A proline at the start of a short helix, just after a tyrosine and a histidine, lay at the centre of the site on this target, a Roadblock/LAMTOR2 domain-containing protein from Chloroflexineae. The binder was a nanobody, numbered here sequentially rather than by an antibody scheme.

Target: MNVTTILNETITSVKGAQFAGIVGTDGLGVAMAYHPATAELDLDIELAELELAELASRATAAAARIGAGFVRDLVIETDVLLMLAIQIMPGYYGVLGVLSEMANLGKARFALQAMVERLRTEL

Starting nanobody: QLQLVESGGGLVQAGGSLRLSCTASGSISVAGWFRQGPGKEREFVASIFLDIDYTYYVDSVKGRFTISRDNAKNTLYLQMNSLKSEDTAVYYCAAQGEGPSSRKFHWGKGTRVTVSS

Predicted starting complex, target first:
């Protein structure tokens, strides 16, 4: 089983999913997969990966400073995308982006959690 | 540098068929077909996720268009049946290469399909 296959299966299991991936809190994307329809979106894919990694890093640091433990997940909803991040292991997050107009938060969170569990056995 | 070349476009009467080809210069993981009609924005038509053999079609072409592939030739096909005048467009192939470092979709230059009534 390879990482790209797990990402693609996650994308095809969620209505409106545009991307799935693994990002590191050091700002480096590890792997990303995209639905071809994203080519019609006016999205800067490389910047989106960078910005998600930075937000996860900042959230982790903020939680530590206030003594709140680790960040379990992060949910960001914009006009265009519902984005989720769930920790795979220290320093690495699984991410999923879904069109807001088609998104169901519960289904998206469930799919991302399943993706993360699969990735833990492969990494 | 993944390169894509579409071919197979032409003039066909309504109700007819055409098969488009998209030949890639290297291995691809995900691909899609797009089209741009006269005076319209480019729109998504169909996609294939090669590693899981999953295809998706927009409603307006479902049942009429079929994606297939020839892995030995690094070629994808779009079989277009029961063509209608509204299918007139320049058709583009776009694909993402294999490997975790391939993040951008690469585009071909397009092939023109004209459906006459």
């Amino acid at each position: 089983m390879n990482v790209t296959t797990i990402l693609n299966e996650t994308i095809t299991s969620v209505k409106g999913a545009q991307f799935a991936g693994i990002v590191g809190t050091d700002g480096l994307g590890v792997a990303m997969a995209y639905h071809p329809a994203t080519a019609e979106l006016d999205l800067d894919i490389e910047l989106a990966e960078l910005e998600l990694a930075e937000l996860a890093s900042r959230a982790t640091a903020a939680a530590a400073r206030i003594g709140a433990g680790f960040v379990r997940d992060l949910v960001i909803e914009t006009d265009v995308l519902l984005m989720l991040a769930i920790q795979i292991m220290p320093g690495y997050y699984g991410v999923l982006g879904v069109l807001s107009e088609m998104a169901n938060l519960g289904k998206a969170r469930f799919a991302l959690q399943a993706m993360v569990e699969r990735l833990r056995t492969e990494l | 540098q993944l390169q894509l070349v579409e071919s197979g476009g032409g003039l066909v009467q309504a109700g007819g068929s055409l098969r488009l080809s998209c030949t890639a210069s290297g291995s691809i993981s995900v691909a899609g077909w797009f089209r741009q009609g006269p005076g319209k924005e480019r729109e998504f038509v169909a996609s294939i996720f090669l590693d899981i053999d999953y295809t998706y079609y927009v409603d307006s072409v479902k049942g009429r268009f079929t994606i297939s592939r020839d892995n030995a030739k690094n070629t994808l096909y779009l079989q277009m049946n029961s063509l209608k005048s509204e299918d007139t467009a320049v058709y583009y192939c776009a694909a993402q290469g294999e490997g975790p470092s391939s993040r951008k979709f690469h585009w071909g230059k397009g092939t023109r399909v004209t459906v006459s009534s």

That proline, target P36, was surrounded by binder V30, S47, F49 and F105. Binder F49, D51, I52 and Y54 met the target helix carrying N8, E9 and T12, while binder R103 lay against target Y34 on a strand. All structures and binding changes were computational predictions, and none was checked by measurement. Each trial modified the parent, the best design up to that point.

The first trial combined V30N with I52A and was predicted to bind about as well as the parent, so neither was kept. The asparagine stayed against target P36 and added hydrogen bonds to N8 and the Y34 backbone. The alanine gave up the isoleucine's contacts with target N8, E9 and T12. Nearby, binder Y54 gained a hydrogen bond to target E9, and binder D51 lost its hold on target N8. Gains and losses may have cancelled.

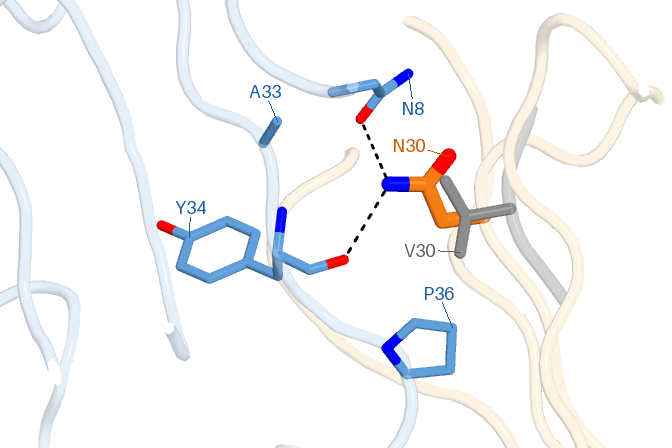
V30N beside target N8, Y34 and P36, with the old side chain gray, the new one orange and the target residues blue. Here and below, any dashes link polar atoms that lie close in one sampled model; the description keeps to bonds found in a majority of the models.

I52V with R103W was predicted to bind worse. The arginine had rested against target Y34 and formed a salt bridge with E49, which a neutral tryptophan cannot do, while valine shortened the side chain facing the helix. The variant could not be placed reliably, and the cost of each replacement remained unclear.

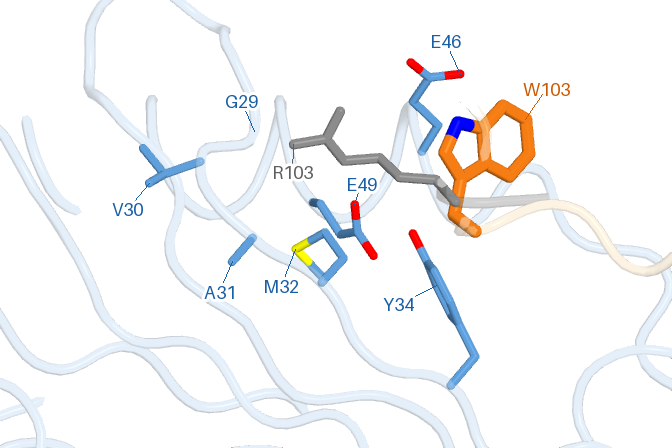
R103W near target M32, Y34, E46 and E49.

Pairing F49A with Q96Y also gave worse predicted binding. Binder F49 had bridged target N8, I11 and T12 on one side and H35 and P36 on the other, whereas binder Q96 only grazed target Y34. No dependable complex emerged. Removing the ring plausibly left a cavity, although the bulky tyrosine may have contributed.

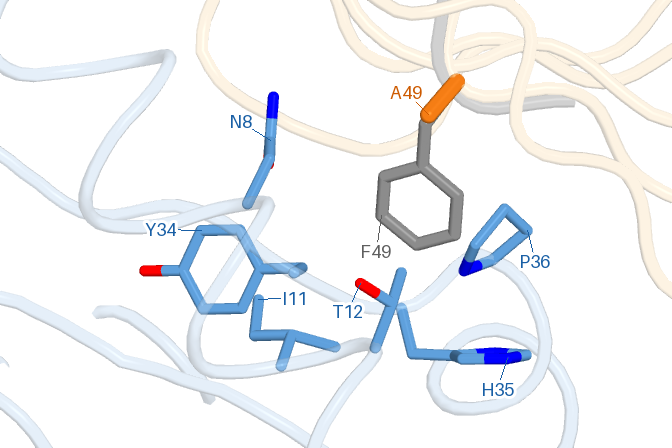
F49A laid onto the parent's pose, among target N8, I11, T12, H35 and P36.

With V30L and F105I, the nanobody was predicted to bind worse. Both original residues had touched target P36, and the phenylalanine also met Y34 and H35. The new contacts were uncertain, but both replacements were still hydrophobic, which suggested a problem of shape around the proline.

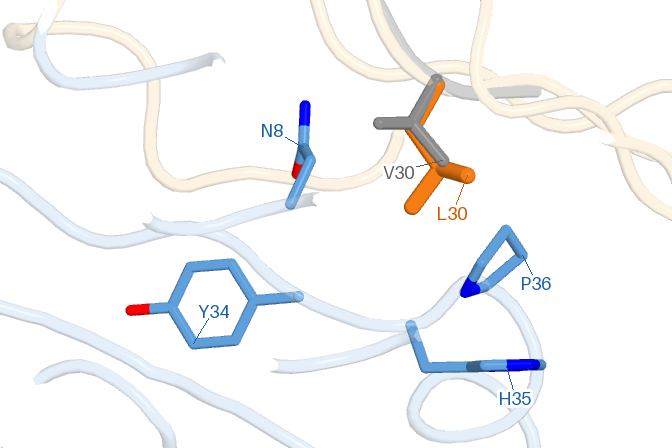
V30L laid onto the parent's pose, near target N8, Y34, H35 and P36.

The single replacement Y54T was predicted to weaken binding. The tyrosine had leaned on target T12, and a short, branched threonine probably could not cover the same helix surface, though the variant's position was unresolved.

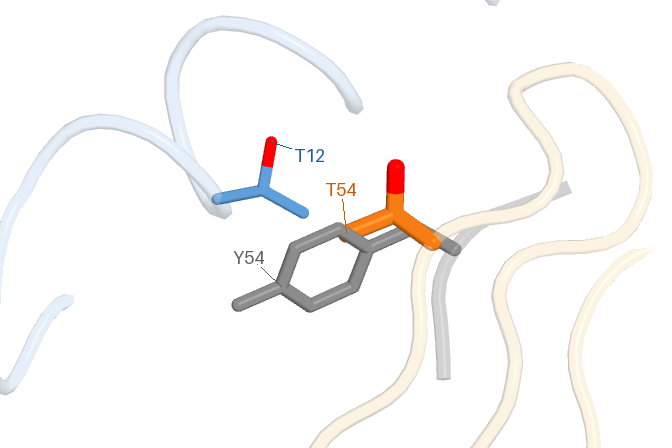
Y54T beside target T12.

P100E and S101T, both in the nanobody's CDR3 loop, were together predicted to bind better and were carried forward. Neither original residue had made steady contact. The glutamate made none either, and the threonine only brushed target M32 and Y34. The larger change was at binder R103, which left its salt bridge with target E49, hydrogen-bonded to the backbone of target T38 and L43, and settled against I45. The pair may have acted indirectly, favoring a loop shape that brought the arginine's hydrogen-bond donors to the target backbone.

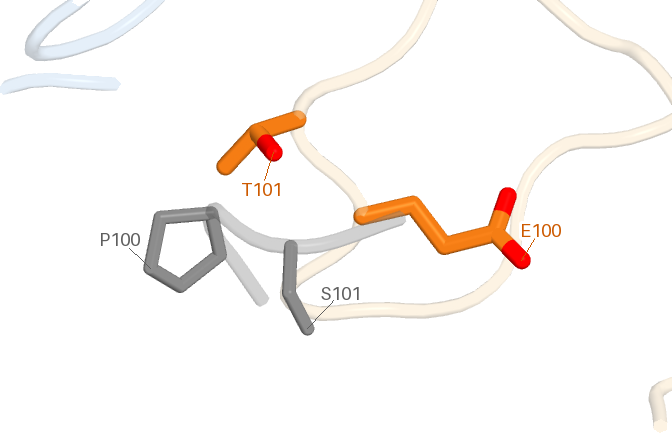
P100E and S101T, with the old binder laid onto the new pose and no target residue close enough to be drawn.

Against this new parent, I52E alone was predicted to bind far worse. The isoleucine had lain across target N8, E9 and T12. No trustworthy arrangement was found for the variant, but a carboxylate next to target E9 would be expected to suffer both repulsion and a cost for shedding water.

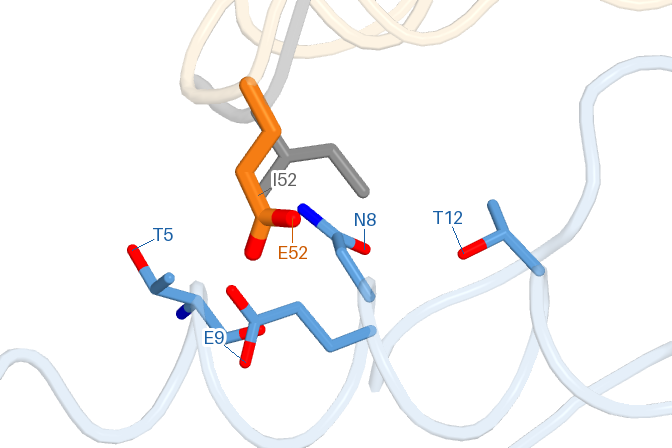
I52E laid onto the parent's pose, facing target T5, N8, E9 and T12.

The trial of Q96D with R103K gave far worse predicted binding. In the parent, the arginine touched target Y34, I45 and E46 while bonding to the T38 and L43 backbone. Lysine keeps the charge but lacks the flat guanidinium group suited to such a network. Without a reliable structure, that loss could not be separated from the effect of a new negative charge near target Y34.

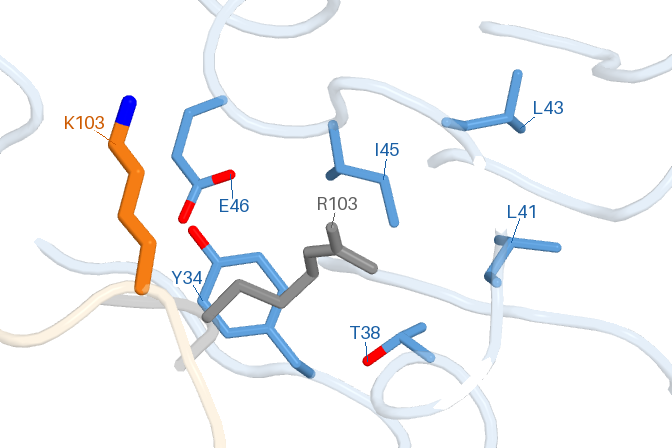
R103K laid onto the parent's pose, among target Y34, T38, L43, I45 and E46.

A variant carrying F49Q and Y54N was likewise predicted to bind far worse, and it had no well-defined placement. Both rings had covered target T12, with the phenylalanine extending to I11 and P36. Smaller, polar amides were probably poor substitutes on these carbon-rich surfaces.

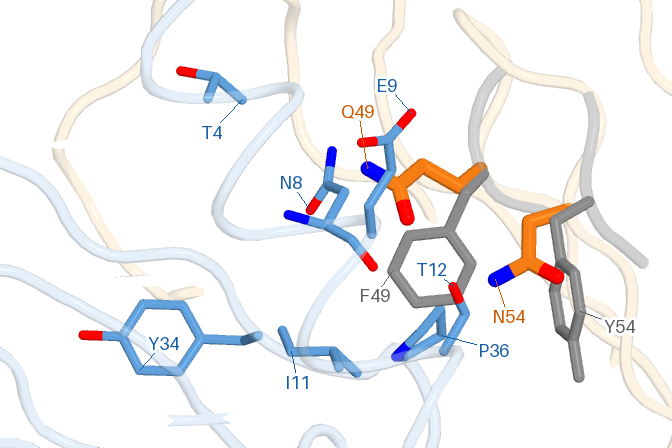
F49Q and Y54N laid onto the parent's pose, near target N8, I11, T12 and P36.

S29N, in CDR1, was predicted to bind better and became part of the parent. The serine had no lasting contact, whereas the asparagine hydrogen-bonded to target N8. Its longer side chain apparently reached a polar partner that the hydroxyl could not.

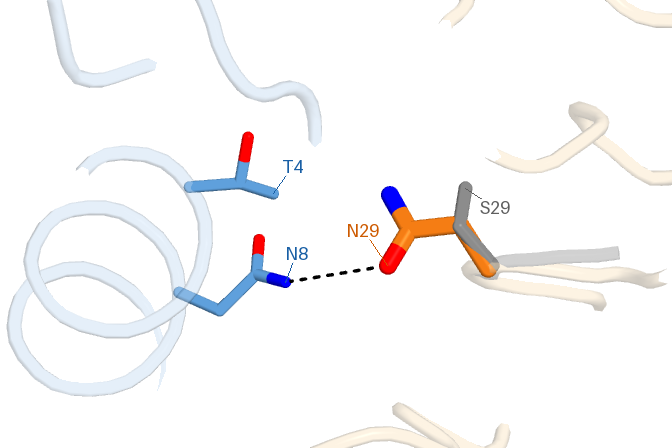
S29N beside target T4 and N8.

Making S47F and F49Y together led to far worse predicted binding. The small serine had sat against target P36, which binder F49 also touched. The resulting geometry was uncertain. An extra ring may have crowded the proline, or the tyrosine hydroxyl may have been buried without a partner.

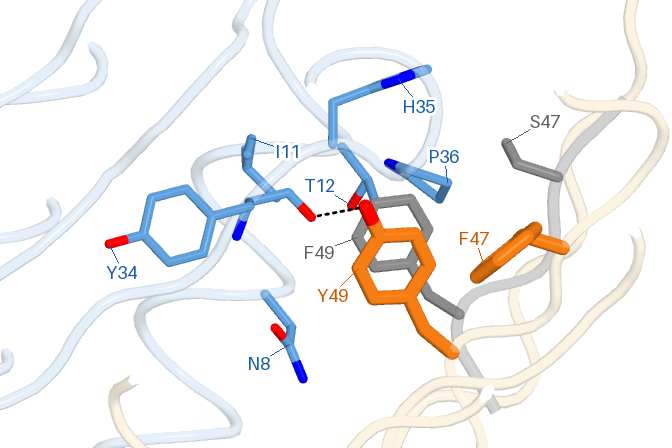
F49Y and S47F near target N8, I11, T12, H35 and P36.

N29L with R103L was predicted to bind far worse, with no credible complex to inspect. Leucine side chains could supply neither the asparagine's hydrogen bond to target N8 nor the arginine's bonds to the target backbone, which in this parent involved T38, L41 and L43. Hydrophobic bulk seemed unable to compensate.

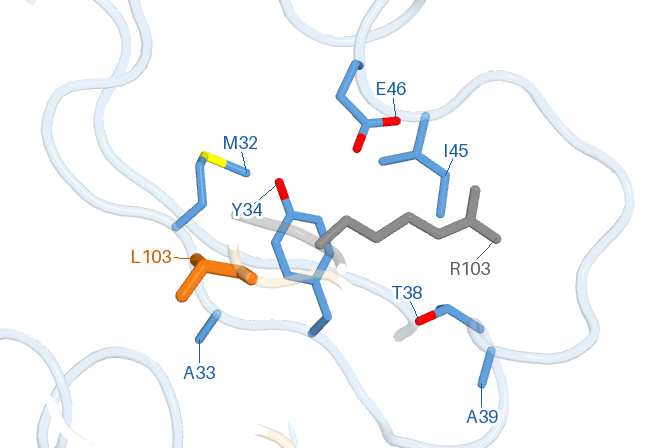
R103L laid onto the parent's pose, near target Y34, T38, I45 and E46.

N29S with I52V left predicted binding about unchanged, and the parent stood. The serine lost the hydrogen bond to target N8, and the valine touched target E9 but no longer N8 or T12. The contacts did not explain why these losses cost so little. Tolerance of valine here did suggest that R103W had been the greater liability in the second trial.

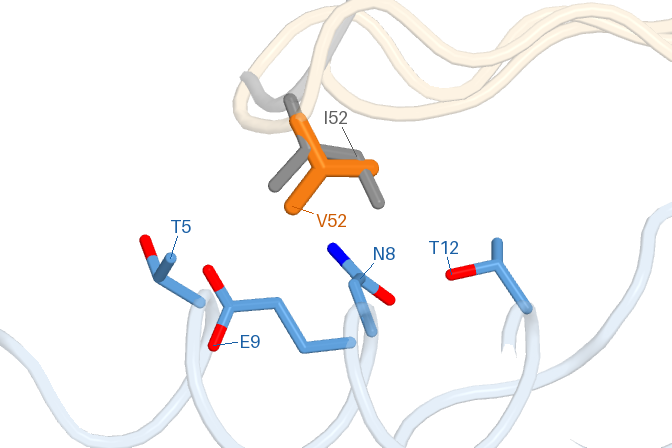
I52V facing target T5, N8, E9 and T12.

V30N, this time with F105L, was predicted to bind better, and both were kept. The asparagine again bonded to target N8 and the Y34 backbone while staying against P36. The leucine retained contact with target A39 but gave up the ring's contacts with Y34 and P36. Binder R103 also lost its bond to target L41, and binder W107 its contact with target E40. The new hydrogen bonds may have outweighed these losses now that binder I52 was intact, but neither replacement was tested alone.

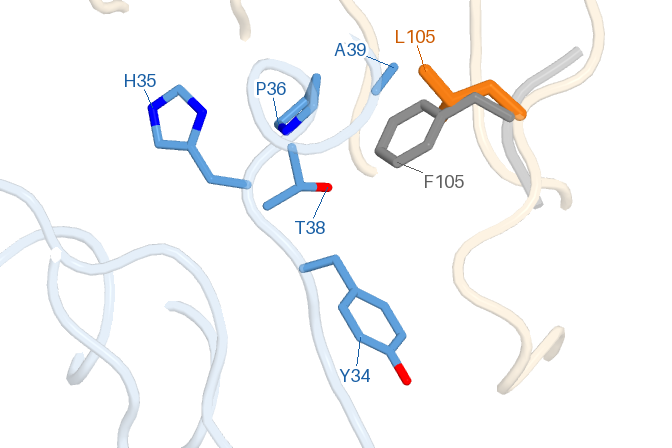
F105L near target Y34, P36, T38 and A39.

On its own, F49H was predicted to bind far worse. The phenylalanine had still spanned the gap from target I11 and T12 to H35 and P36. Although the variant could not be positioned with confidence, the result suggested that a smaller, more polar ring could not fill that role.

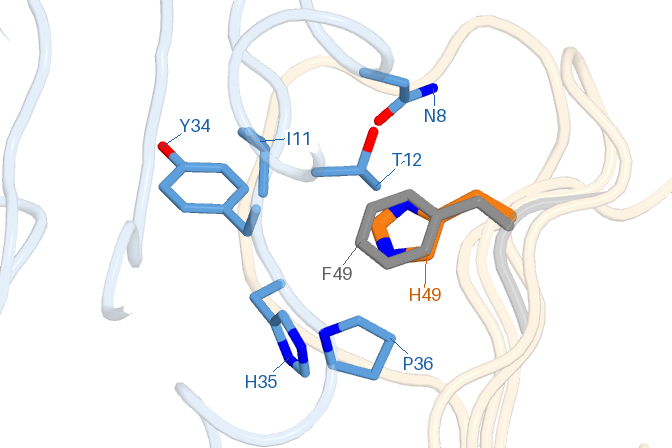
F49H among target N8, I11, T12, H35 and P36.

For N29H with S47N, the prediction was far worse binding. By then binder N29 only skimmed target T4 and N8, while binder S47 remained against target P36. The new contacts were unresolved. Asparagine may have been too large beside the proline, but the histidine could not be ruled out.

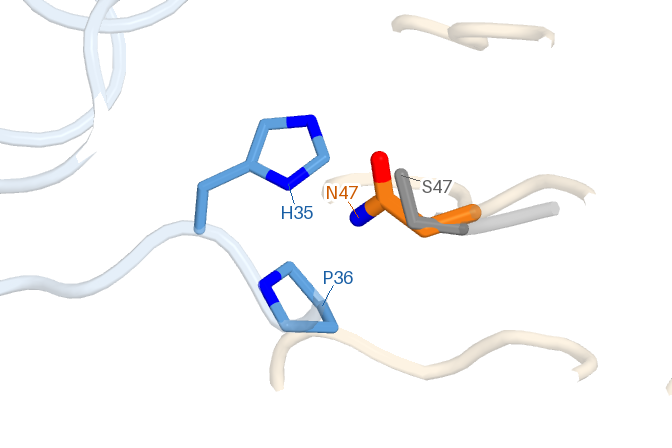
S47N beside target H35 and P36.

N29S combined with Q96E was also predicted to bind far worse and yielded no dependable structure. Both original residues made only glancing contacts, which offered little explanation. Since N29S had been tolerated in an earlier parent, suspicion fell on the acid near target Y34, consistent with the trial containing Q96D.

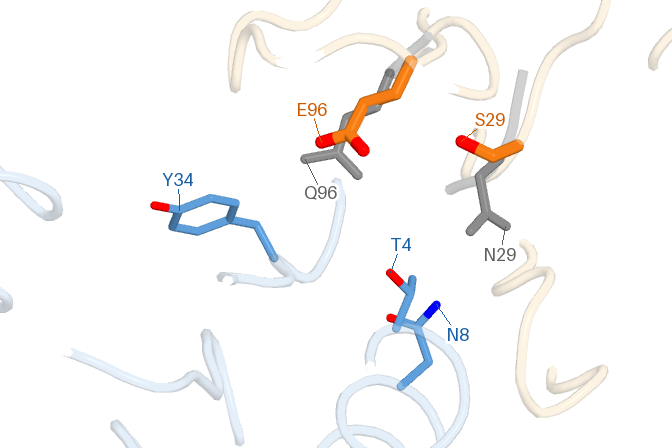
Q96E and N29S laid onto the parent's pose, near target T4, N8 and Y34.

S47P was predicted to bind worse. The new proline touched target H35 as well as P36, binder Y56 gained a hydrogen bond to target H35, and binder L105 reached target P36. However, binder F34 and W107 lost target A39, and the backbone of binder R103 lost its bond to target E46. A closer local fit seemed to come at the expense of the neighboring interface.

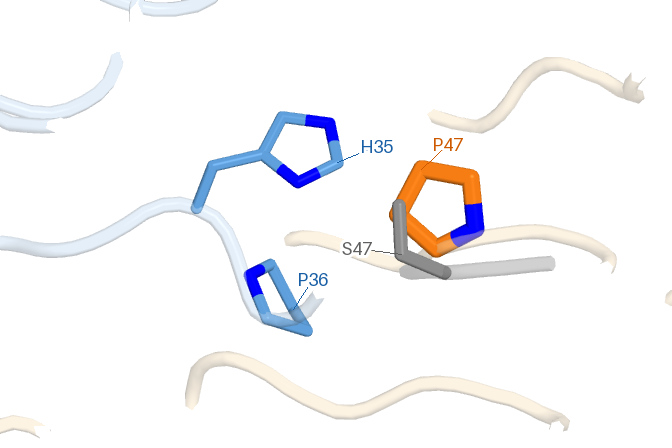
S47P beside target H35 and P36.

The best design carried S29N, V30N, P100E, S101T and F105L. It was predicted to bind far better than the starting nanobody, with a confidently modelled interface that also included a salt bridge from binder R42 to target E40.

Final nanobody: QLQLVESGGGLVQAGGSLRLSCTASGSINNAGWFRQGPGKEREFVASIFLDIDYTYYVDSVKGRFTISRDNAKNTLYLQMNSLKSEDTAVYYCAAQGEGETSRKLHWGKGTRVTVSS

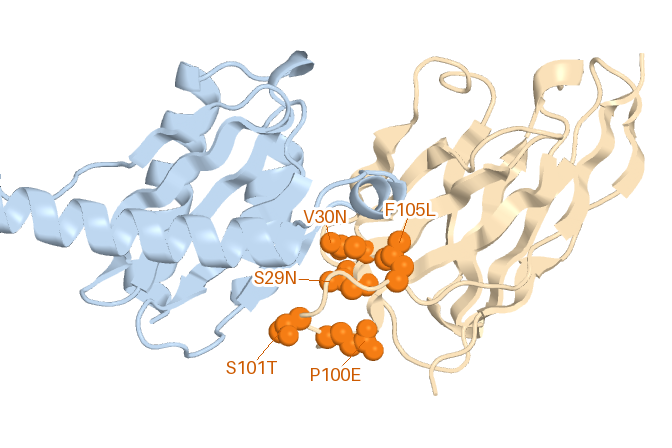
The final complex, with the target pale blue, the binder pale orange and the side chains that differ from the start shown as orange spheres.

Overall, the predictions favored a binder with phenylalanine at 49, bridging the target's N8–T12 helix and P36, and a small serine at 47. Along that helix they favored an aliphatic residue at binder position 52, tyrosine at 54, and asparagine at 30 and, less clearly, 29, near target N8. On the other side, they favored binder R103 bonding to the target backbone, in a loop carrying E100 and T101, with binder F34, L105 and W107 covering target A39. They disfavored glutamate at binder position 52, proline at 47, a short side chain at 54, and smaller or more polar residues at 49. Acids at 96, larger residues at 47 and any replacement of R103 also looked best avoided, though that evidence came only from paired replacements.